Interviewer: The target is a bacterial TPM domain-containing protein: MANRSSVPRKFFSRDEQQRIVAAIHAAEQRTSGEIRFHVERDVPKGEPSGGDPYLRARELFGRMGMHATGERNGVLVYLAVRARRFAIVGDEELHRRVGDGFWQDVAALMAARFAADDFAGGIEAGIARIGEKLREHFPHRDDDANELSDDISFGDQPTD

The starting binder is: MKVEFVEIKESEDGYIKKFTFLLENEKGVVRELELFRPNKKKEDLEVVPVNYFGFPELFEDMSEEEIEEFLKKLFRKAAELNQ

This is the structural model for those sequences.
Amino acid sequence: MANRSSVPRKFFSRDEQQRIVAAIHAAEQRTSGEIRFHVERDVPKGEPSGGDPYLRARELFGRMGMHATGERNGVLVYLAVRARRFAIVGDEELHRRVGDGFWQDVAALMAARFAADDFAGGIEAGIARIGEKLREHFPHRDDDANELSDDISFGDQPTD
Amino acid sequence: MKVEFVEIKESEDGYIKKFTFLLENEKGVVRELELFRPNKKKEDLEVVPVNYFGFPELFEDMSEEEIEEFLKKLFRKAAELNQ
């Protein structure tokens, strides 16, 4: 069993963080879609989420400006490392094109790798699968401006 | 792997359903898997919350491909129940 910190910025090693950022960059090639990855310790128990991972993921999606992609094809991958929760959030136009089955398939491949203690591999594989669908449904040239940061987003909430 | 469906609960505000399954492997390891799904009557944003990682003991005798295929079926079952 891996000896991983429950501190979001330390859960992934530096090498693992670089792998994940590279996976986001690769997945965003030749598409107008944007992918963000957010890591926090627990699902916050205060308002508005009240400990609810669904409400937290919705809140984060909005606060990170992910509706701003113009084509409504942003994707947030969310991980709460101590709470043992993850979520995949897809904006409405991408969801409409890929359907429910796709998100369950991505969640299953990620969960399978998480079960084998390969968290970075799970994130990489999930991001790569999402990237395939973004290129399929929202093709675009590489010279387009990236509207969202590819850096990992951290929620540092060690006491709450 | 033995699977027992335990319950569906709605959140008090009605925006989310929680599906709980009990999973038991051949060695008797028992784990609860919770899936959180939006109530489709109230939301059109897709969120697939899963409380599942860090359970290596439950799946220790399965390959990653076997685990993935098992979970695909389980997650699709929850989606069917989320009518």

Designer: Every structure and effect on binding here is a computed prediction, presumably a reasonable guess, but not a measurement.

Interviewer: The first trial swaps binder glutamate 68 to lysine. What happens?

Designer: The glutamate, on the second helix, rests against target Ala108 and Leu109. The swap is predicted to destabilize the complex. Lysine keeps only Ala108, the binder shifts, and its Glu46 loses a backbone hydrogen bond to target Gly90. A positive charge may sit poorly near target Arg113.

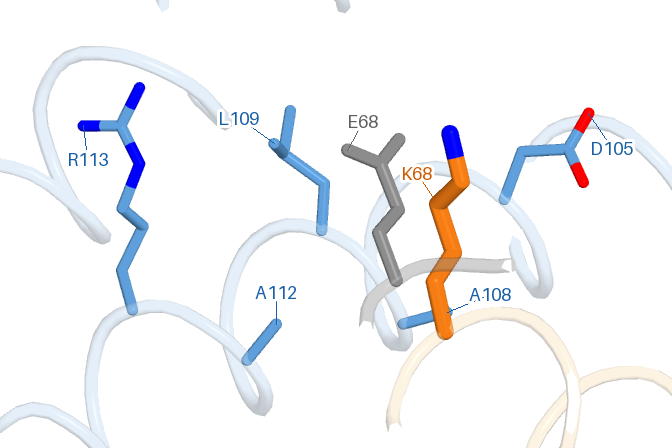
Glutamate 68 (gray) to lysine (orange), with target Ala108, Leu109 and Arg113 in blue. Only one of the repeated predictions is pictured each time, with dashes for its possible hydrogen bonds; the description keeps to bonds found in a majority of the models.

Interviewer: What about binder glutamate 43 to methionine?

Designer: This loop glutamate forms a salt bridge with target Arg58. The variant scores below the start. Methionine only grazes target His95, probably a poor return for the lost charge pair.

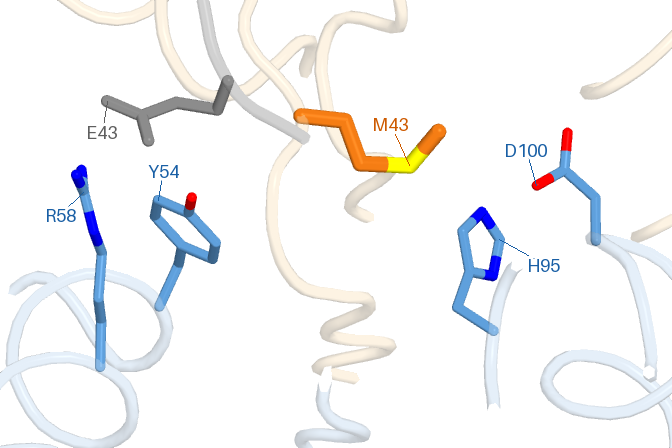
Glutamate 43 to methionine, with target Arg58 and His95.

Interviewer: And binder glutamate 46 to alanine, with phenylalanine 55 to leucine?

Designer: Glu46, on the fourth strand, bonds to target Gly90 backbone to backbone and lies against His95 and Trp103, near Asp100. Phe55, on the first helix, brushes target Arg84 and Ala115. Computed binding goes up, and both swaps carry forward. Alanine keeps the strand contacts, leucine settles on Ala115, and binder Arg37 pairs with Asp100. Removing repulsion between acids plausibly helps, though neither swap is isolated.

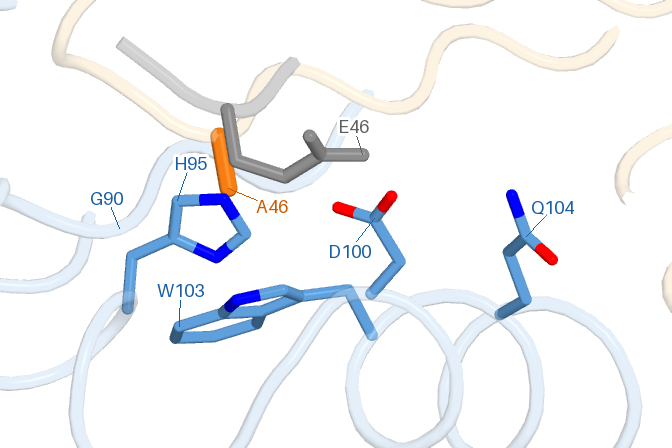
Glutamate 46 to alanine, with target Gly90, His95, Asp100 and Trp103.

Interviewer: How does binder phenylalanine 36 to alanine fare?

Designer: This third-strand ring has no lasting target contact in the best design so far. The variant is predicted to bind more tightly and is kept. Alanine hardly reaches target Gln104, but binder Asp13 gains a hydrogen bond to target Tyr54. Removing bulk may let neighbors settle closer.

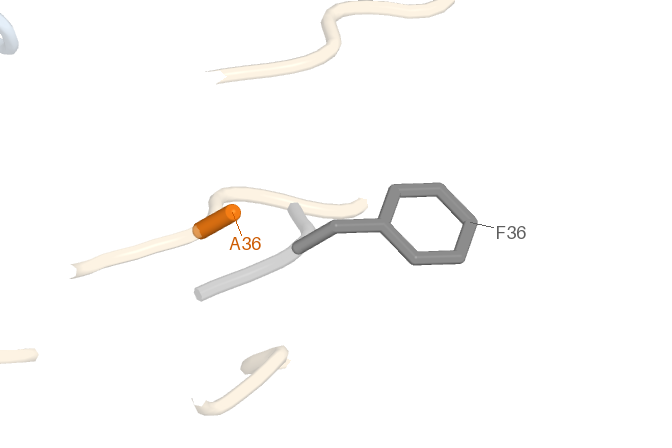
Phenylalanine 36 to alanine, with no target residue near enough to draw.

Interviewer: What does binder tyrosine 52 to valine do?

Designer: This loop tyrosine nestles among target Leu79, Arg84, Arg85, Phe86, Phe114 and Phe119, with a backbone hydrogen bond to Arg84. Computed binding goes down. Valine meets only target Ala111, so here it apparently fails to hold the loop in that largely hydrophobic pocket.

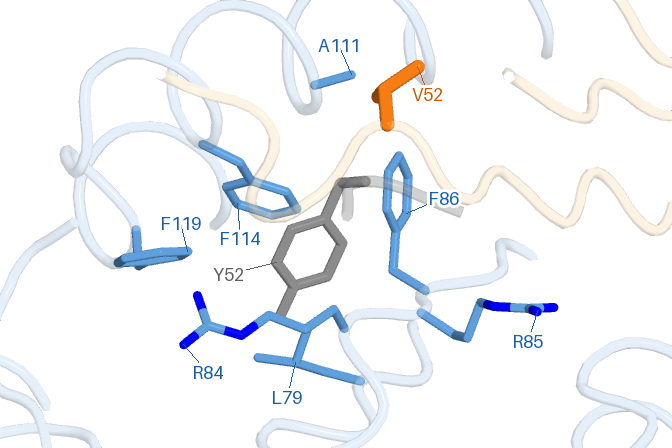
Tyrosine 52 to valine, with target Phe86, Ala111, Phe114 and Phe119.

Interviewer: And binder tyrosine 52 to proline, plus glutamate 64 to leucine?

Designer: Tyr52 fills that pocket, while Glu64, on the second helix, pairs with target Arg113 near Asp118. This scores far below the best design so far. Proline retains only target Phe86, and leucine touches Ala112 and Arg113 without a salt bridge. Both losses could contribute, and proline also lacks a backbone hydrogen to donate.

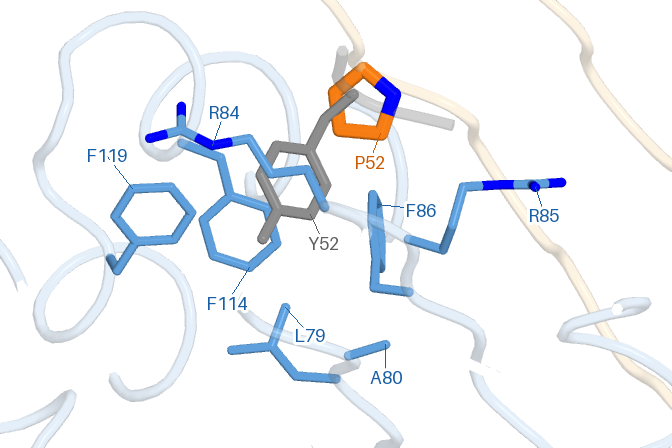
Tyrosine 52 to proline, with target Arg84, Phe86 and Phe114.

Interviewer: Next is binder alanine 46 to tyrosine, with phenylalanine 75 to histidine.

Designer: Ala46 sits against target His95 and Trp103; Phe75, on the second helix, covers target Gln104, Ala107 and Ala108. This is expected to be a much weaker binder. Tyrosine adds contact with Asp100 and a hydrogen bond to Gln104, while histidine leaves both alanines. Lost hydrophobic cover or crowding by tyrosine could be responsible.

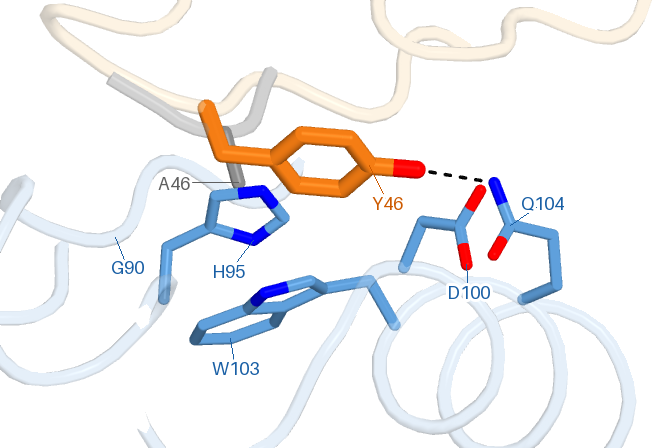
Alanine 46 to tyrosine, with target His95, Asp100, Trp103 and Gln104.

Interviewer: What about binder valine 47 to arginine and tyrosine 52 to arginine?

Designer: Val47, on the fourth strand, touches target Tyr54, Arg58 and Val89, and Tyr52 occupies its pocket. Computed binding drops sharply. The binder shifts, leaving Arg47 against target His95 and Arg52 beside the target's like-charged Arg85. Both sites probably resist a long, positive side chain.

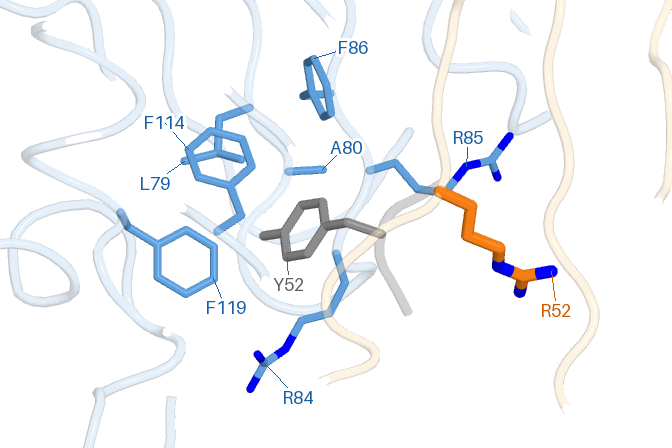
Tyrosine 52 to arginine, with target Arg84, Arg85 and Phe86.

Interviewer: And binder phenylalanine 53 to proline, with lysine 72 to aspartate?

Designer: Phe53, in the loop, leans on target Arg84, and Lys72, on the second helix, on target Asp105. The pair is predicted to destabilize the complex greatly. Proline still touches Arg84, but aspartate puts a negative charge beside Asp105. That repulsion is a plausible cause, as is a constrained loop.

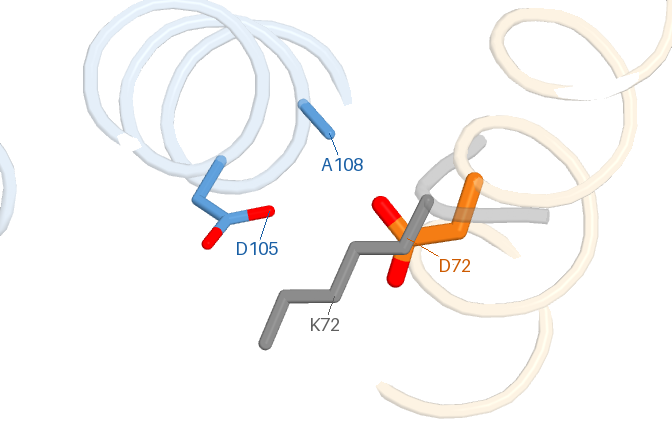
Lysine 72 to aspartate, with target Asp105 and Ala108.

Interviewer: How about binder asparagine 51 to phenylalanine, with tyrosine 52 to valine?

Designer: Asn51 ends the fourth strand against target Arg85, just before Tyr52 enters the pocket. The variant is predicted to bind far more weakly. Both new residues merely skim target Phe86. Valine alone costs less on this same design, suggesting that phenylalanine adds to the damage.

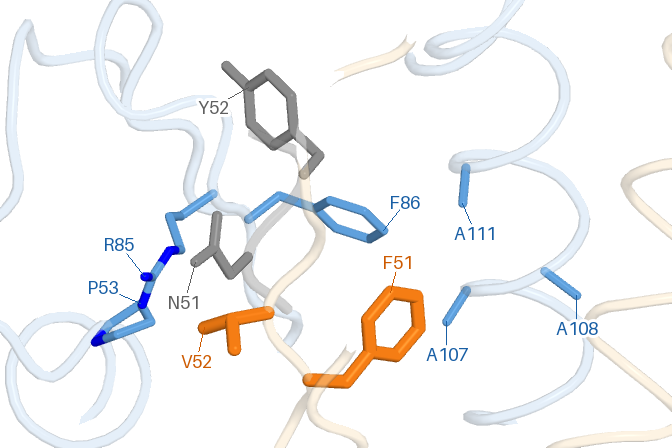
Tyrosine 52 to valine and asparagine 51 to phenylalanine, the old binder overlaid on the new pose, with target Arg85 and Phe86.

Interviewer: What comes of binder valine 50 to tyrosine and phenylalanine 75 to methionine?

Designer: Val50, on the fourth strand, pairs its backbone with target Phe86; Phe75 covers target Gln104, Ala107 and Ala108. This scores below the best design so far. Those contacts survive and tyrosine adds target Ala111, so the local contacts don't explain it. Elsewhere, binder Arg37 and Asp44 lose polar links to target Gln104 and Arg58.

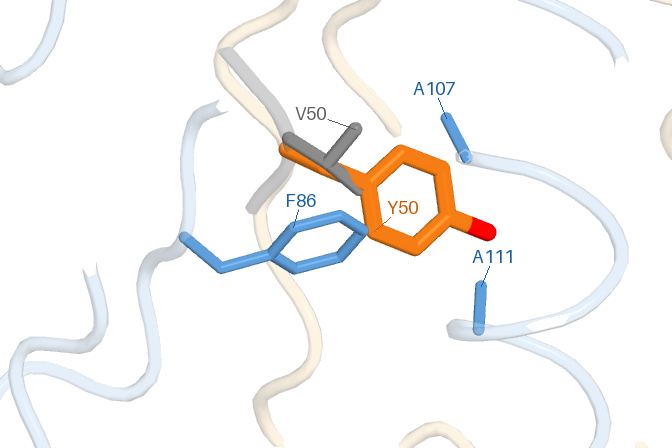
Valine 50 to tyrosine, with target Phe86, Ala107 and Ala111.

Interviewer: And binder proline 49 to glycine?

Designer: This fourth-strand proline rests on target Tyr54. The swap is predicted to stabilize the complex and carries forward. Glycine only brushes target Tyr54, Phe86 and Ala87, but binder Lys18 now reaches Tyr54, while binder Asp13 leaves it to join Ser11 on target Leu55. Removing the rigid ring may let the sheet seat better.

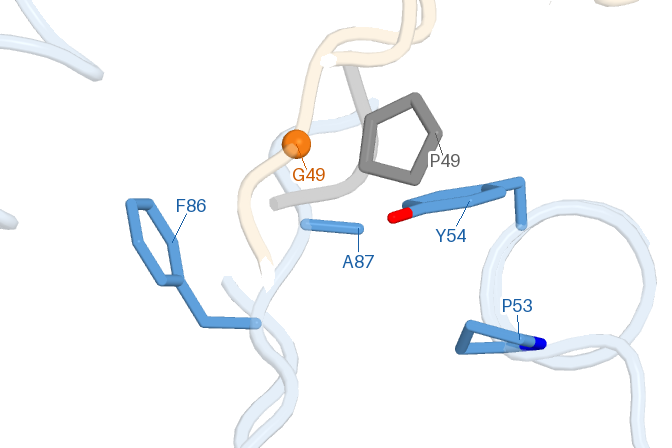
Proline 49 to glycine, with target Tyr54, Phe86 and Ala87.

Interviewer: What about binder glutamate 12 to serine?

Designer: This loop glutamate scarcely meets target Leu55. Computed binding is essentially unchanged, and the swap is not kept. Serine makes the same faint contact, suggesting a peripheral position.

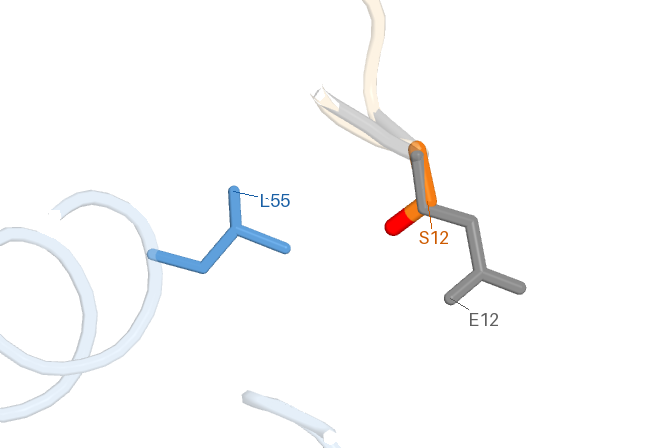
Glutamate 12 to serine, with target Leu55.

Interviewer: Next is binder tyrosine 15 to arginine, with alanine 46 to serine.

Designer: Tyr15, in a loop, lies against target Arg58, and Ala46 against target Gly90, His95 and Trp103. The pair scores level with the best design so far, which stays. Serine preserves most of alanine's contacts. Arginine brings like charge near Arg58, which trades binder Asp13 for Glu43 as a partner, perhaps compensating.

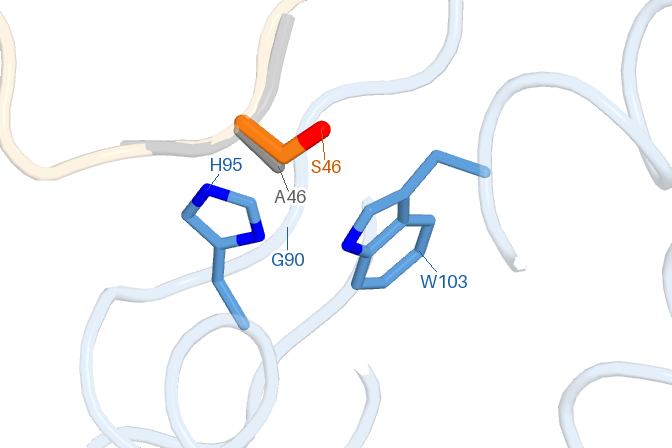
Alanine 46 to serine, with target Gly90, His95 and Trp103.

Interviewer: And binder arginine 37 to valine, with tyrosine 52 to valine?

Designer: Arg37, on the third strand, links to target Asp100 and Gln104, and Tyr52 fills the pocket. Predicted binding holds about steady, and neither swap is kept. Val37 only grazes Gln104, but this time Val52 keeps the backbone bond to target Arg84 and touches Phe86 and Phe114. Binder Gly49 or Val37 may help the smaller residue stay seated, though that is uncertain.

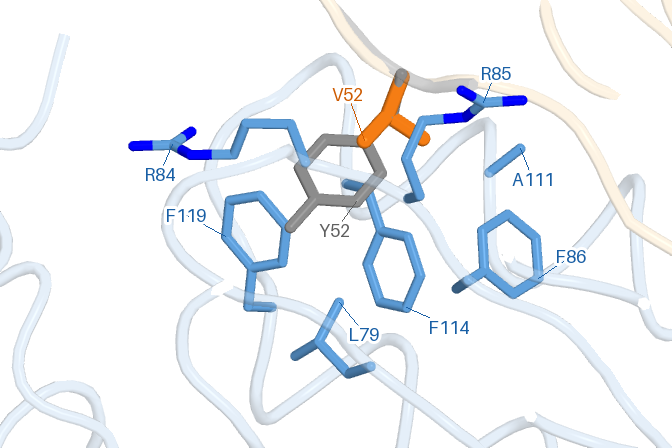
Tyrosine 52 to valine, with target Arg84, Phe86 and Phe114.

Interviewer: How do binder alanine 36 to proline and glutamate 64 to phenylalanine fare?

Designer: Ala36 now touches target Tyr54, and Glu64 meets target Ala112 and pairs with Arg113. A weaker binder is expected. Proline keeps Tyr54, while phenylalanine lies on target Arg113 and Ala116. The lost salt bridge may matter, or proline may distort the strand.

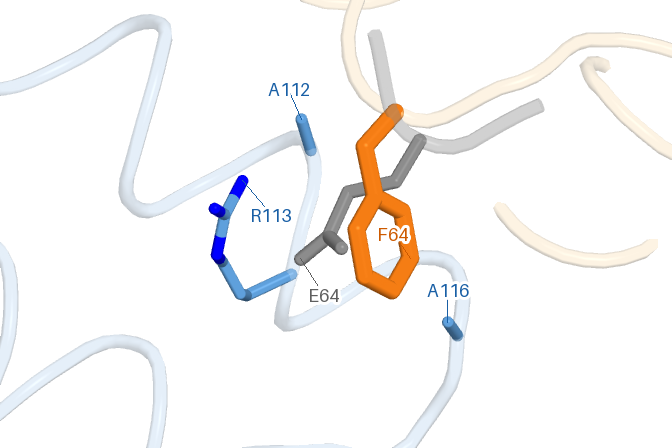
Glutamate 64 to phenylalanine, with target Ala112, Arg113 and Ala116.

Interviewer: What about binder phenylalanine 53 to valine?

Designer: The ring leans on target Arg84. Computed binding stays about the same, so phenylalanine remains. Valine makes the same contact, suggesting the ring is dispensable.

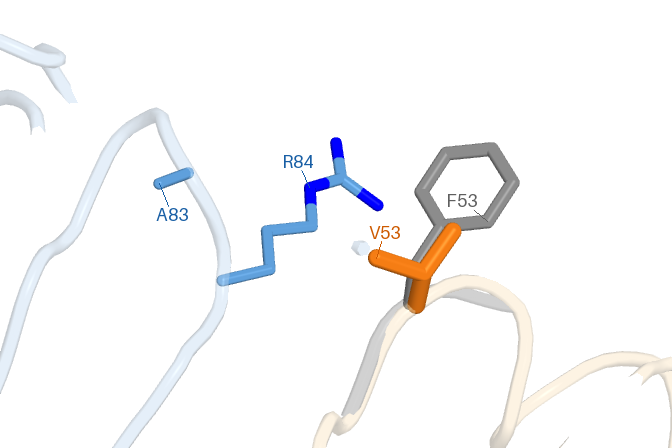
Phenylalanine 53 to valine, with target Ala83 and Arg84.

Interviewer: Which design ranks highest overall?

Designer: The one combining phenylalanine 36 to alanine, glutamate 46 to alanine, proline 49 to glycine and phenylalanine 55 to leucine. It scores far above the start, with a confidently predicted interface: MKVEFVEIKESEDGYIKKFTFLLENEKGVVRELELARPNKKKEDLAVVGVNYFGLPELFEDMSEEEIEEFLKKLFRKAAELNQ

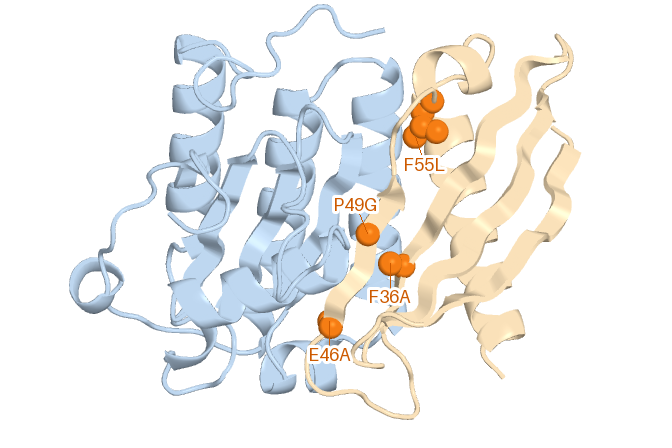
The final complex, target pale blue and binder pale orange, with changed side chains as orange spheres.

Interviewer: So what does this target want from a binder?

Designer: The predictions favor a strand whose positions 46, 48 and 50 pair backbones with target Gly90, Ile88 and Phe86. They favor a small, uncharged residue at binder position 46, valines at 47 and 50, glycine at 49 and alanine at nearby 36. Binder Tyr52 fills the pocket around target Phe86, Phe114 and Phe119 most fully, with valine tolerated in only one setting. Along the binder's second helix, the favored design has an acid at 64 facing target Arg113, lysine at 72 facing Asp105 and phenylalanine at 75 over Ala107.

Binder positions 12 and 53 allow some variation. The predictions disfavor lysine at 68 and methionine at 43. With less certainty, since the swaps come in pairs, they also argue against arginine at 47 or 52, proline at 52, bulky rings at 46 or 51, an acid at 72 and a polar residue at 75.